# Fitting a nanobody to a bacterial PTS EIIB domain

The surface this nanobody covers is a β-strand rich in hydrophobic residues, flanked by helices and loops that carry charged side chains. It belongs to a bacterial PTS EIIB type-4 domain-containing protein.

Target sequence: MSVVLARIDNRLIHGQVLEAWVPHTQADCIVVASDKVAGEPLRRAVMTASVPKNIKLVIGGLTELAELVRQGMFAGRRVLLLFETSADALQGHRLGLPFDRLNLGNMHAGAGKLRCSCTISLDDDDIVNLRRLEEEQGVKIVSQCIPADRERPWRKLVQTGA

Starting nanobody: QVQLQESGGGLVQAGDSLRLSCTTSGSTFSDYSFGWFRQAPGEEREFGASITDEGYTLYADSVKGRFTISRDNAKNTVYLQMNSLKAEDTAVYYCAAGRFFVSRILRAFAYWGQGTQVTVSS

Predicted starting complex, target first:
Amino acid sequence: MSVVLARIDNRLIHGQVLEAWVPHTQADCIVVASDKVAGEPLRRAVMTASVPKNIKLVIGGLTELAELVRQGMFAGRRVLLLFETSADALQGHRLGLPFDRLNLGNMHAGAGKLRCSCTISLDDDDIVNLRRLEEEQGVKIVSQCIPADRERPWRKLVQTGA
Amino acid sequence: QVQLQESGGGLVQAGDSLRLSCTTSGSTFSDYSFGWFRQAPGEEREFGASITDEGYTLYADSVKGRFTISRDNAKNTVYLQMNSLKAEDTAVYYCAAGRFFVSRILRAFAYWGQGTQVTVSS
Repeated sequence: MSVVLARIDNRLIHGQVLEAWVPHTQADCIVVASDKVAGEPLRRAVMTASVPKNIKLVIGGLTELAELVRQGMFAGRRVLLLFETSADALQGHRLGLPFDRLNLGNMHAGAGKLRCSCTISLDDDDIVNLRRLEEEQGVKIVSQCIPADRERPWRKLVQTGA
Repeated sequence: QVQLQESGGGLVQAGDSLRLSCTTSGSTFSDYSFGWFRQAPGEEREFGASITDEGYTLYADSVKGRFTISRDNAKNTVYLQMNSLKAEDTAVYYCAAGRFFVSRILRAFAYWGQGTQVTVSS
């Protein structure tokens, strides 16, 4: 299993992911790791309809996905791993989802309108969760909305946001 | 659009084995993940086991090592082999189906069978 991108994006599967990140990373599998989304059949159906047939889509709960990773379900796959929230990313990593880098995409309302720059606003819980991922779990955290954007260390968002 | 029918339930003694079957009709079987859930009298329906479209399996801790879920795509059938049955396994067992997901969450499954009673006497 190769996690070619692990990303927090509150929109999960949308144009930035499908049209920019999937081609850039050569992902052949998208994994949506969310207990909430796993329990929402209509939302899963919409995501399924939006993903091209040549890309495998798996939507699952955090504990279940971590177990299936251990069973080798994703062996040989180039996986684009999506989380809706920083809390899901932290818990997923603690459960054994195998990523050492995390990309911050959309993390608040208001994805960009045109060529779709991300909107990132971090609340106190996000800052705690991202610090734990970085400091306790050794995950490198950057923001980069699309591949064409400059990669920025996440802590620059806290220092320069406002 | 997918119809599920369980069979193979019955009365057995503690320590016995029993195999449940779930047959499907309607849509394409091979695209579906399946689960077995159970409901004891006066309790909520709970997860037992699930199997993905590719054959990967998940089990509740209470049945792991005793129950085995399997699928036969040629027969459009999912099985639950239950070994070393205990009185606590007494419940109505439901087969469930859903697409493109991995979950032990009851709401994740869109299609459900009518259930088959399993009673384990001590």

Numbering runs sequentially along each chain, without an antibody scheme. The target's strand spans Lys56 to Gly60, with Arg44, Thr48 and Glu64 in neighbouring helices, and the nanobody's CDR3 loop reaches across this region. CDR2 covers the target's helical Leu68 and Gln71 and the loop holding Gly72 and Met73. Every structure and binding effect here comes from computation rather than experiment.

## Phenylalanine 100 to tyrosine, arginine 104 to serine

Tighter or looser binding after these CDR3 swaps? Tighter, the prediction says, and this candidate becomes the parent sequence for further swaps.

Either ring at 100 rests against target Thr48. Ser104 replaces arginine's salt bridge to target Glu64 with side-chain and backbone hydrogen bonds, while binder Val102 loses its backbone bond to target Gly61. A short hydroxyl may suit the carboxylate, but neither swap can take the credit alone.

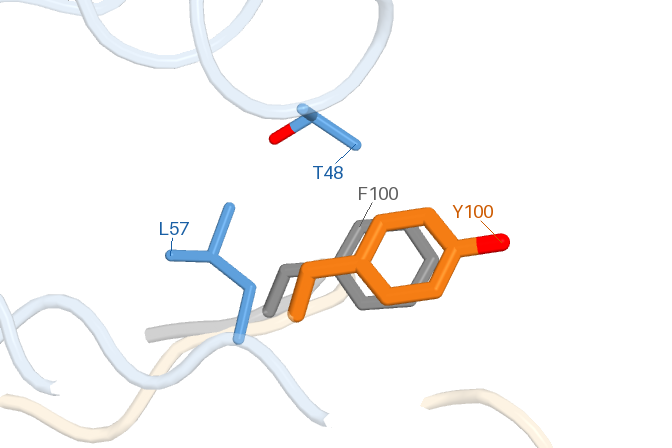
Phenylalanine 100 to tyrosine beside target Thr48 and Leu57, with the old side chain gray, the new one orange and target residues blue. Throughout, dashed lines are the polar contacts of just the one model drawn; only those that persist from model to model count as bonds in the text.

## Threonine 28 to serine, tyrosine 100 to histidine

Is this pair enhancing, neutral or detrimental for affinity? Neutral, as computed, so the parent sequence stays.

Position 28, in CDR1, has no lasting contact either way. His100 still meets target Thr48 and adds a backbone hydrogen bond to target Ile59, without evident benefit.

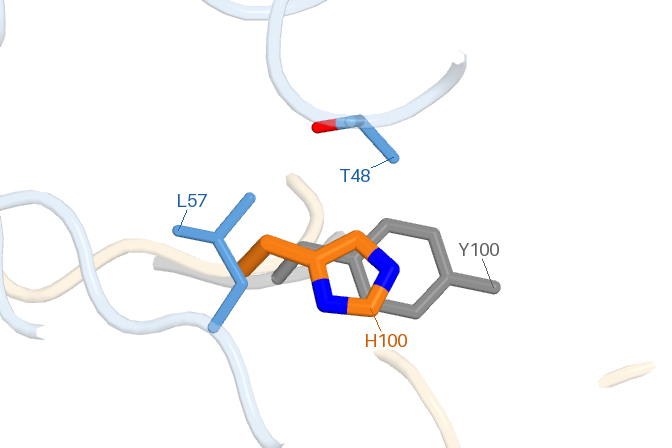
Tyrosine 100 to histidine, with target Thr48 and Leu57.

## Tyrosine 56 to histidine, isoleucine 105 to valine

If we introduce these swaps, should the binder improve? No, expect a decline; we keep neither.

In CDR2, Tyr56 lies across target Gln71, Gly72 and Met73 and hydrogen-bonds to the Gly72 backbone. The shorter histidine retains only Met73. In CDR3, Val105 gives up isoleucine's contact with target Asp35 and merely grazes Glu64.

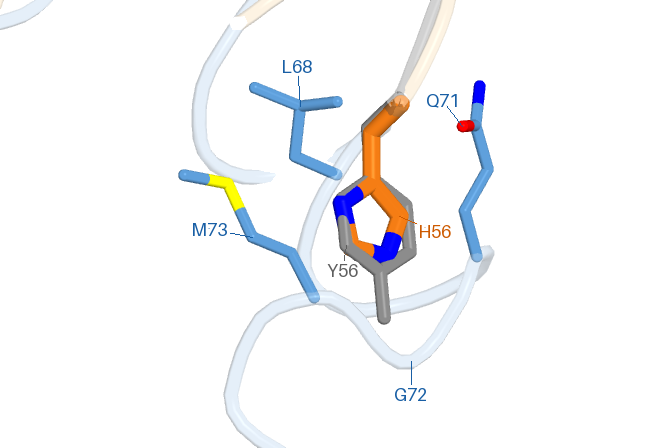
Tyrosine 56 to histidine, with target Leu68, Gln71, Gly72 and Met73.

## Isoleucine 105 to valine

Does this swap alone make a better or a worse binder? Neither; predicted binding stays comparable, and Ile105 remains.

Valine has no steady partner, so isoleucine's contact with target Asp35 seems dispensable. That points to His56 as the likely cause of the previous decline.

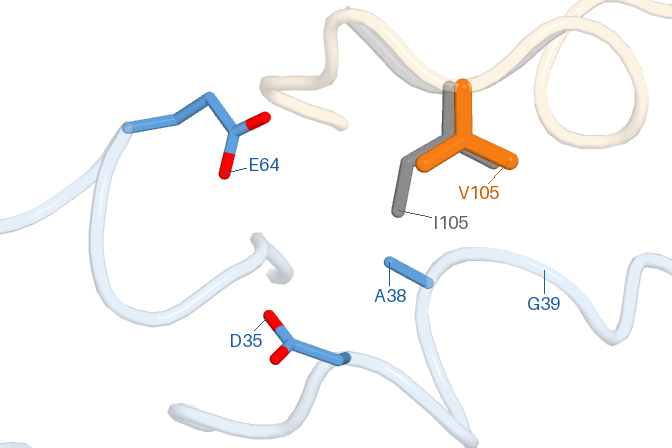
Isoleucine 105 to valine, with target Asp35, Ala38, Gly39 and Glu64.

## Tyrosine 100 to isoleucine

Does this candidate bind more tightly than the parent sequence? No, modelled binding is essentially unchanged, and tyrosine stays.

Ile100 leans on target Leu57 instead of Thr48. Binder Ile105 and Arg107 pick up target Ala38 and Pro41 respectively, and the backbone bond to target Arg44 passes from binder Ala108 to Arg107. The loop appears to have comparable ways of settling.

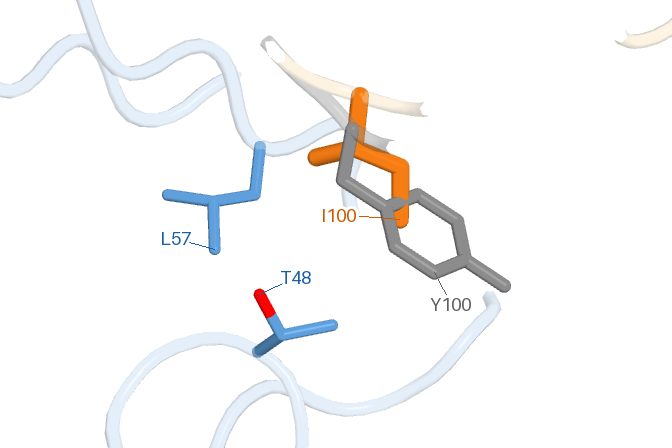
Tyrosine 100 to isoleucine, with target Thr48 and Leu57.

## Tyrosine 100 to histidine, serine 104 to glycine

Do these swaps tighten or loosen the complex? Neither; the modelled complex holds about as well, and the parent sequence stands.

His100 again keeps target Thr48 and bonds to the Ile59 backbone. Gly104 loses serine's hydrogen bonds and only brushes target Glu64. Either those bonds matter little or histidine compensates.

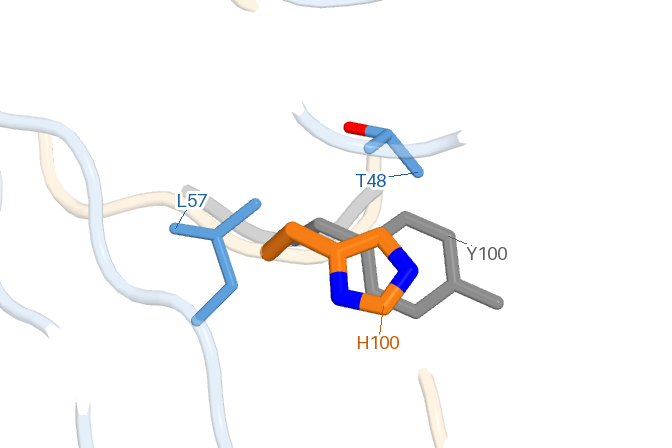
Tyrosine 100 to histidine, beside target Thr48 and Leu57.

## Serine 33 to asparagine, alanine 108 to glycine

Tighter or looser after this pair? Tighter, by prediction, and both swaps enter the parent sequence.

Position 33, in CDR1, makes no stable target contact before or after. Gly108, in CDR3, only skims target Ala38 and Arg44, while binder Arg107 takes over alanine's backbone bond to Arg44. Binder Glu54 loses its salt bridge to target Lys56. These contacts do not explain the gain.

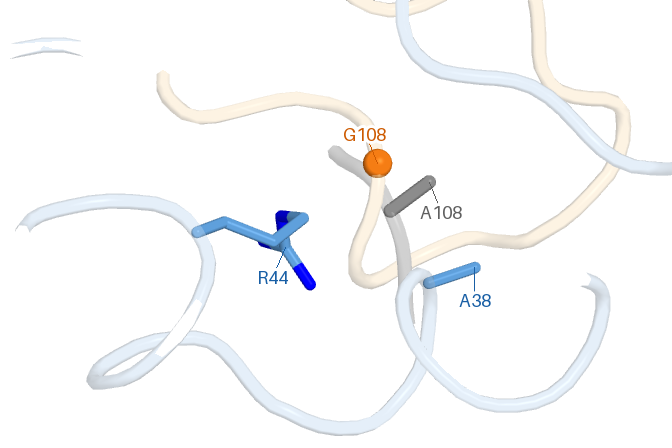
Alanine 108 to glycine, with target Ala38 and Arg44.

## Tyrosine 56 to arginine, phenylalanine 101 to methionine

Would you call these swaps enhancing, neutral or detrimental? Strongly detrimental to predicted affinity, so both are dropped.

In the parent sequence, Tyr56 covers target Gln71 through Met73, and CDR3's Phe101 sits against target Arg44 and Ile59. The candidate cannot be placed reliably, so its contacts are unknown. Losing Tyr56 is a plausible cause, though methionine may contribute.

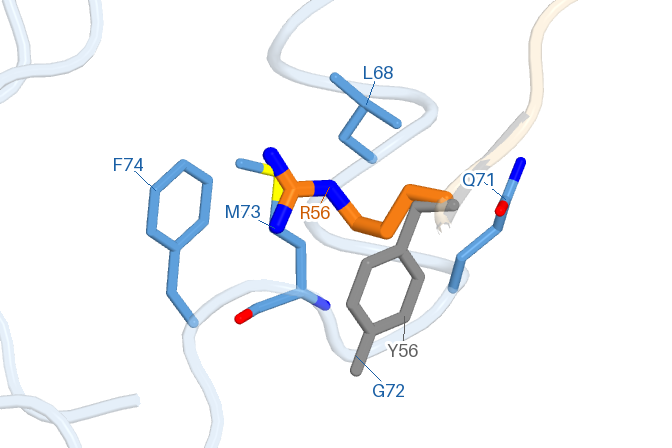
Tyrosine 56 to arginine, overlaid on the parent's pose, with target Leu68, Gln71, Gly72, Met73 and Phe74.

## Serine 104 to tyrosine

Should we expect improvement from tyrosine here? No, expect a large decline; serine stays.

The ring presses against target Glu64 without serine's hydrogen bond. Binder Tyr100 loses both target Thr48 and the backbone bond to Ile59 that it makes in the current parent. Target Lys56 switches its salt bridge from binder Asp53 to Glu54. A rigid, bulky ring probably shifts CDR3 along the surface.

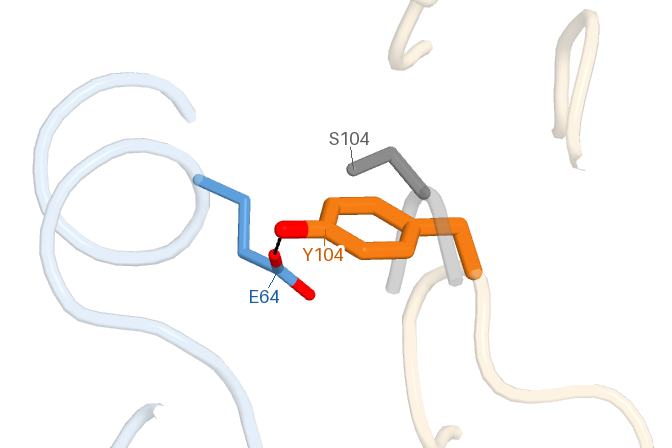
Serine 104 to tyrosine, with target Glu64.

## Phenylalanine 101 to valine

Would you judge this candidate a better or a worse binder? A better one, as computed, and it becomes the parent sequence.

Valine touches the same target residues as phenylalanine, Arg44 and Ile59, so the contacts offer no explanation. Its β-branched side chain favors an extended backbone, which may help CDR3 pair with the target's strand.

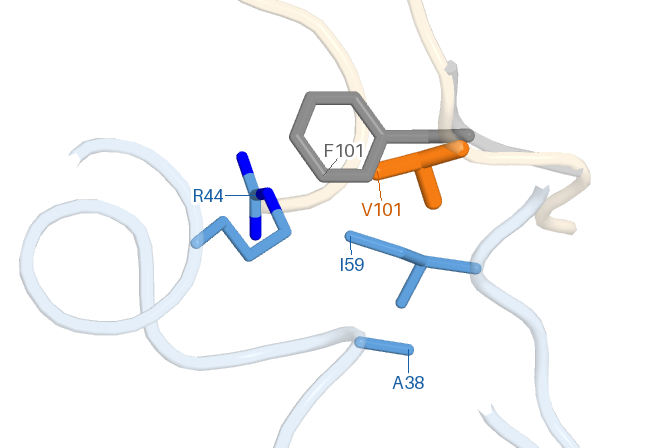
Phenylalanine 101 to valine, with target Ala38, Arg44 and Ile59.

## Leucine 58 to phenylalanine

Does this CDR2 swap give tighter binding than the parent sequence? No; predicted binding is weaker, and leucine remains.

Leucine nestles against target Glu64, Glu67 and Leu68, whereas phenylalanine misses Leu68. Binder Tyr100 and Val101 also lose packing against target Leu57 and Ile59 respectively, although binder Ser104 gains a backbone bond to Glu64. The larger, flat ring seems to fit this helix less well.

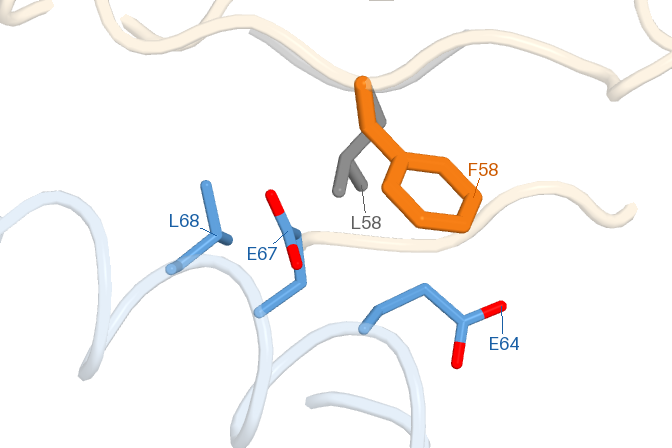
Leucine 58 to phenylalanine, with target Glu64, Glu67 and Leu68.

## Tyrosine 56 to glycine, threonine 57 to aspartate

Does this pair tighten or loosen the modelled complex? It loosens it greatly, and neither swap is kept.

Gly56 forfeits tyrosine's packing and its bond to target Gly72, scarcely reaching Leu68 and Gln71. Asp57 keeps threonine's backbone bond to target Gln71 and adds a side-chain bond, while binder Val101 loses target Ile59. The added bond apparently cannot replace the ring, though aspartate may carry its own cost.

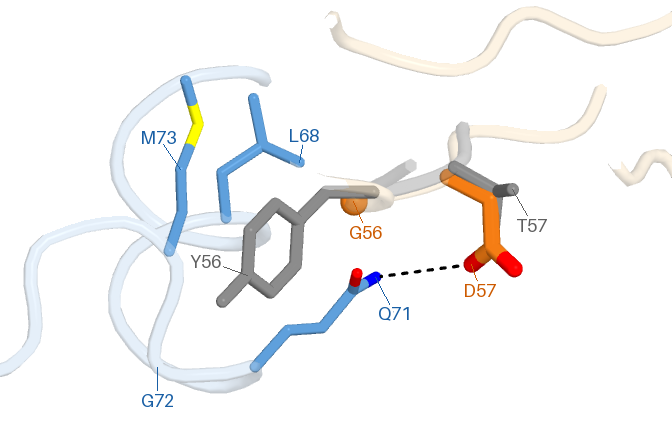
Tyrosine 56 to glycine and threonine 57 to aspartate, with target Leu68, Gln71, Gly72 and Met73.

## Arginine 107 to lysine

Enhancing, neutral or detrimental? Neutral in the prediction, so arginine stays in CDR3.

Lysine keeps target Gly39 and the backbone bond to Arg44, which needs no particular side chain. It loses target Pro41, and binder Val101 loses target Ile59, at little apparent cost.

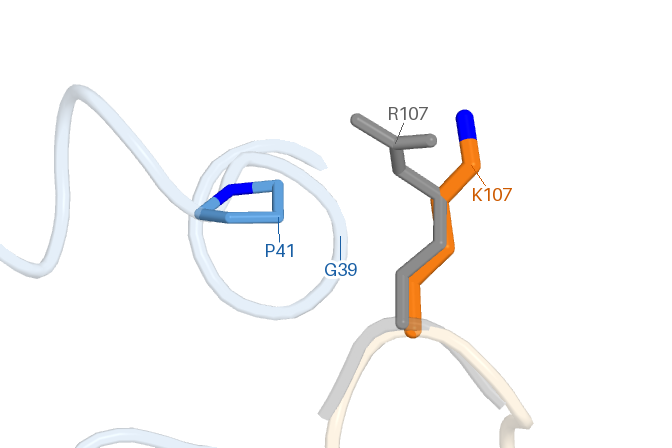
Arginine 107 to lysine, with target Gly39 and Pro41.

## Threonine 52 to arginine, tyrosine 100 to phenylalanine

With these swaps, should the binder improve? No, expect a steep decline; the parent sequence stands.

CDR2's Thr52 normally tucks against target Leu68 and Met73, while Tyr100 meets target Thr48, Leu57 and Ile59. No trustworthy arrangement emerges for the candidate. Since the starting design accommodates Phe100, suspicion falls on a long, charged arginine crowding a hydrophobic patch.

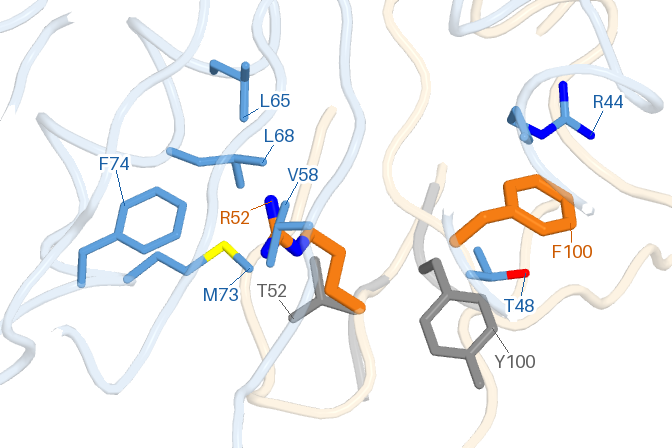
Threonine 52 to arginine and tyrosine 100 to phenylalanine, overlaid on the parent's pose, with target residues including Thr48, Leu68 and Met73.

## Tyrosine 100 to tryptophan, serine 104 to threonine

A better or a worse binder this time? Neither; computed binding stays comparable, and we keep the parent sequence.

Trp100 preserves the packing against target Thr48 and Leu57 and the backbone bond to Ile59. Thr104 keeps the hydrogen bond to target Glu64 and adds packing there. The extra bulk seems tolerated but unrewarded.

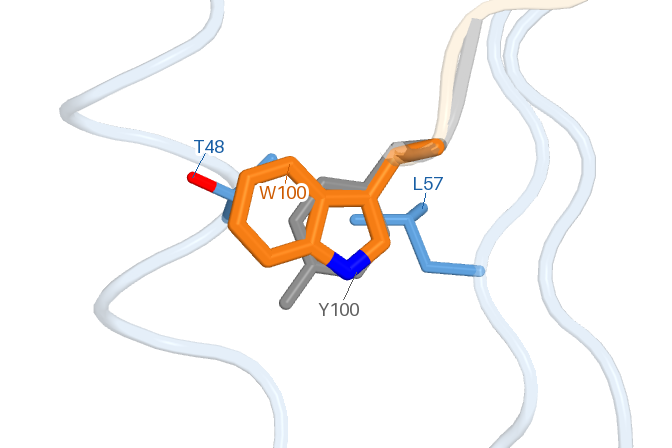
Tyrosine 100 to tryptophan, with target Thr48 and Leu57.

## What this target wants

The best design overall is: QVQLQESGGGLVQAGDSLRLSCTTSGSTFSDYNFGWFRQAPGEEREFGASITDEGYTLYADSVKGRFTISRDNAKNTVYLQMNSLKAEDTAVYYCAAGRYVVSSILRGFAYWGQGTQVTVSS

It carries serine 33 to asparagine, phenylalanine 100 to tyrosine, phenylalanine 101 to valine, arginine 104 to serine and alanine 108 to glycine. Its predicted binding is far better than the starting design's, and its interface is modelled with confidence.

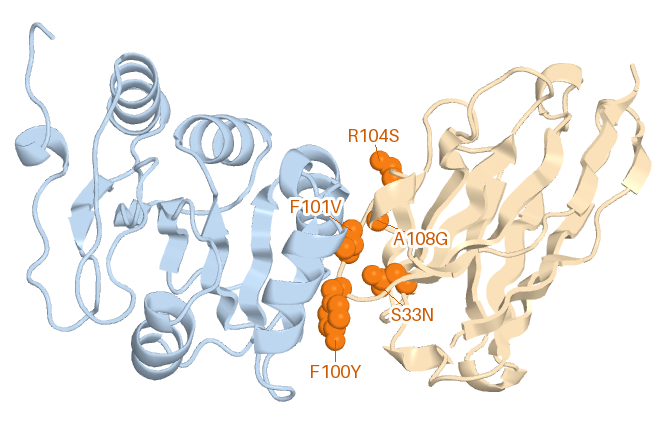
The final complex, with the target pale blue, the binder pale orange and side chains that differ from the start as orange spheres.

In CDR2, the predictions favor compact Thr52 and aliphatic Leu58 against target Leu68, with Tyr56 spanning target Gln71 through Met73. The binder's Thr57 backbone bonds to target Gln71, and its acidic Asp53 and Glu54 pair with target Lys56 and Arg77.

In CDR3, they favor backbone pairing of Tyr100 and Val102 with target Ile59, valine over phenylalanine at 101, and a small residue such as serine at 104, facing target Glu64. Binder Ile105 and Arg107 cover the helix from target Ala38 to Arg44. Binder positions 100, 105 and 107 tolerate some variation, while Asn33 and Gly108 are favored as a pair, for unclear reasons.

The predictions argue against replacing the binder's Tyr56, placing aromatic rings at 58 or 104 and, probably, putting a long charged side chain at 52.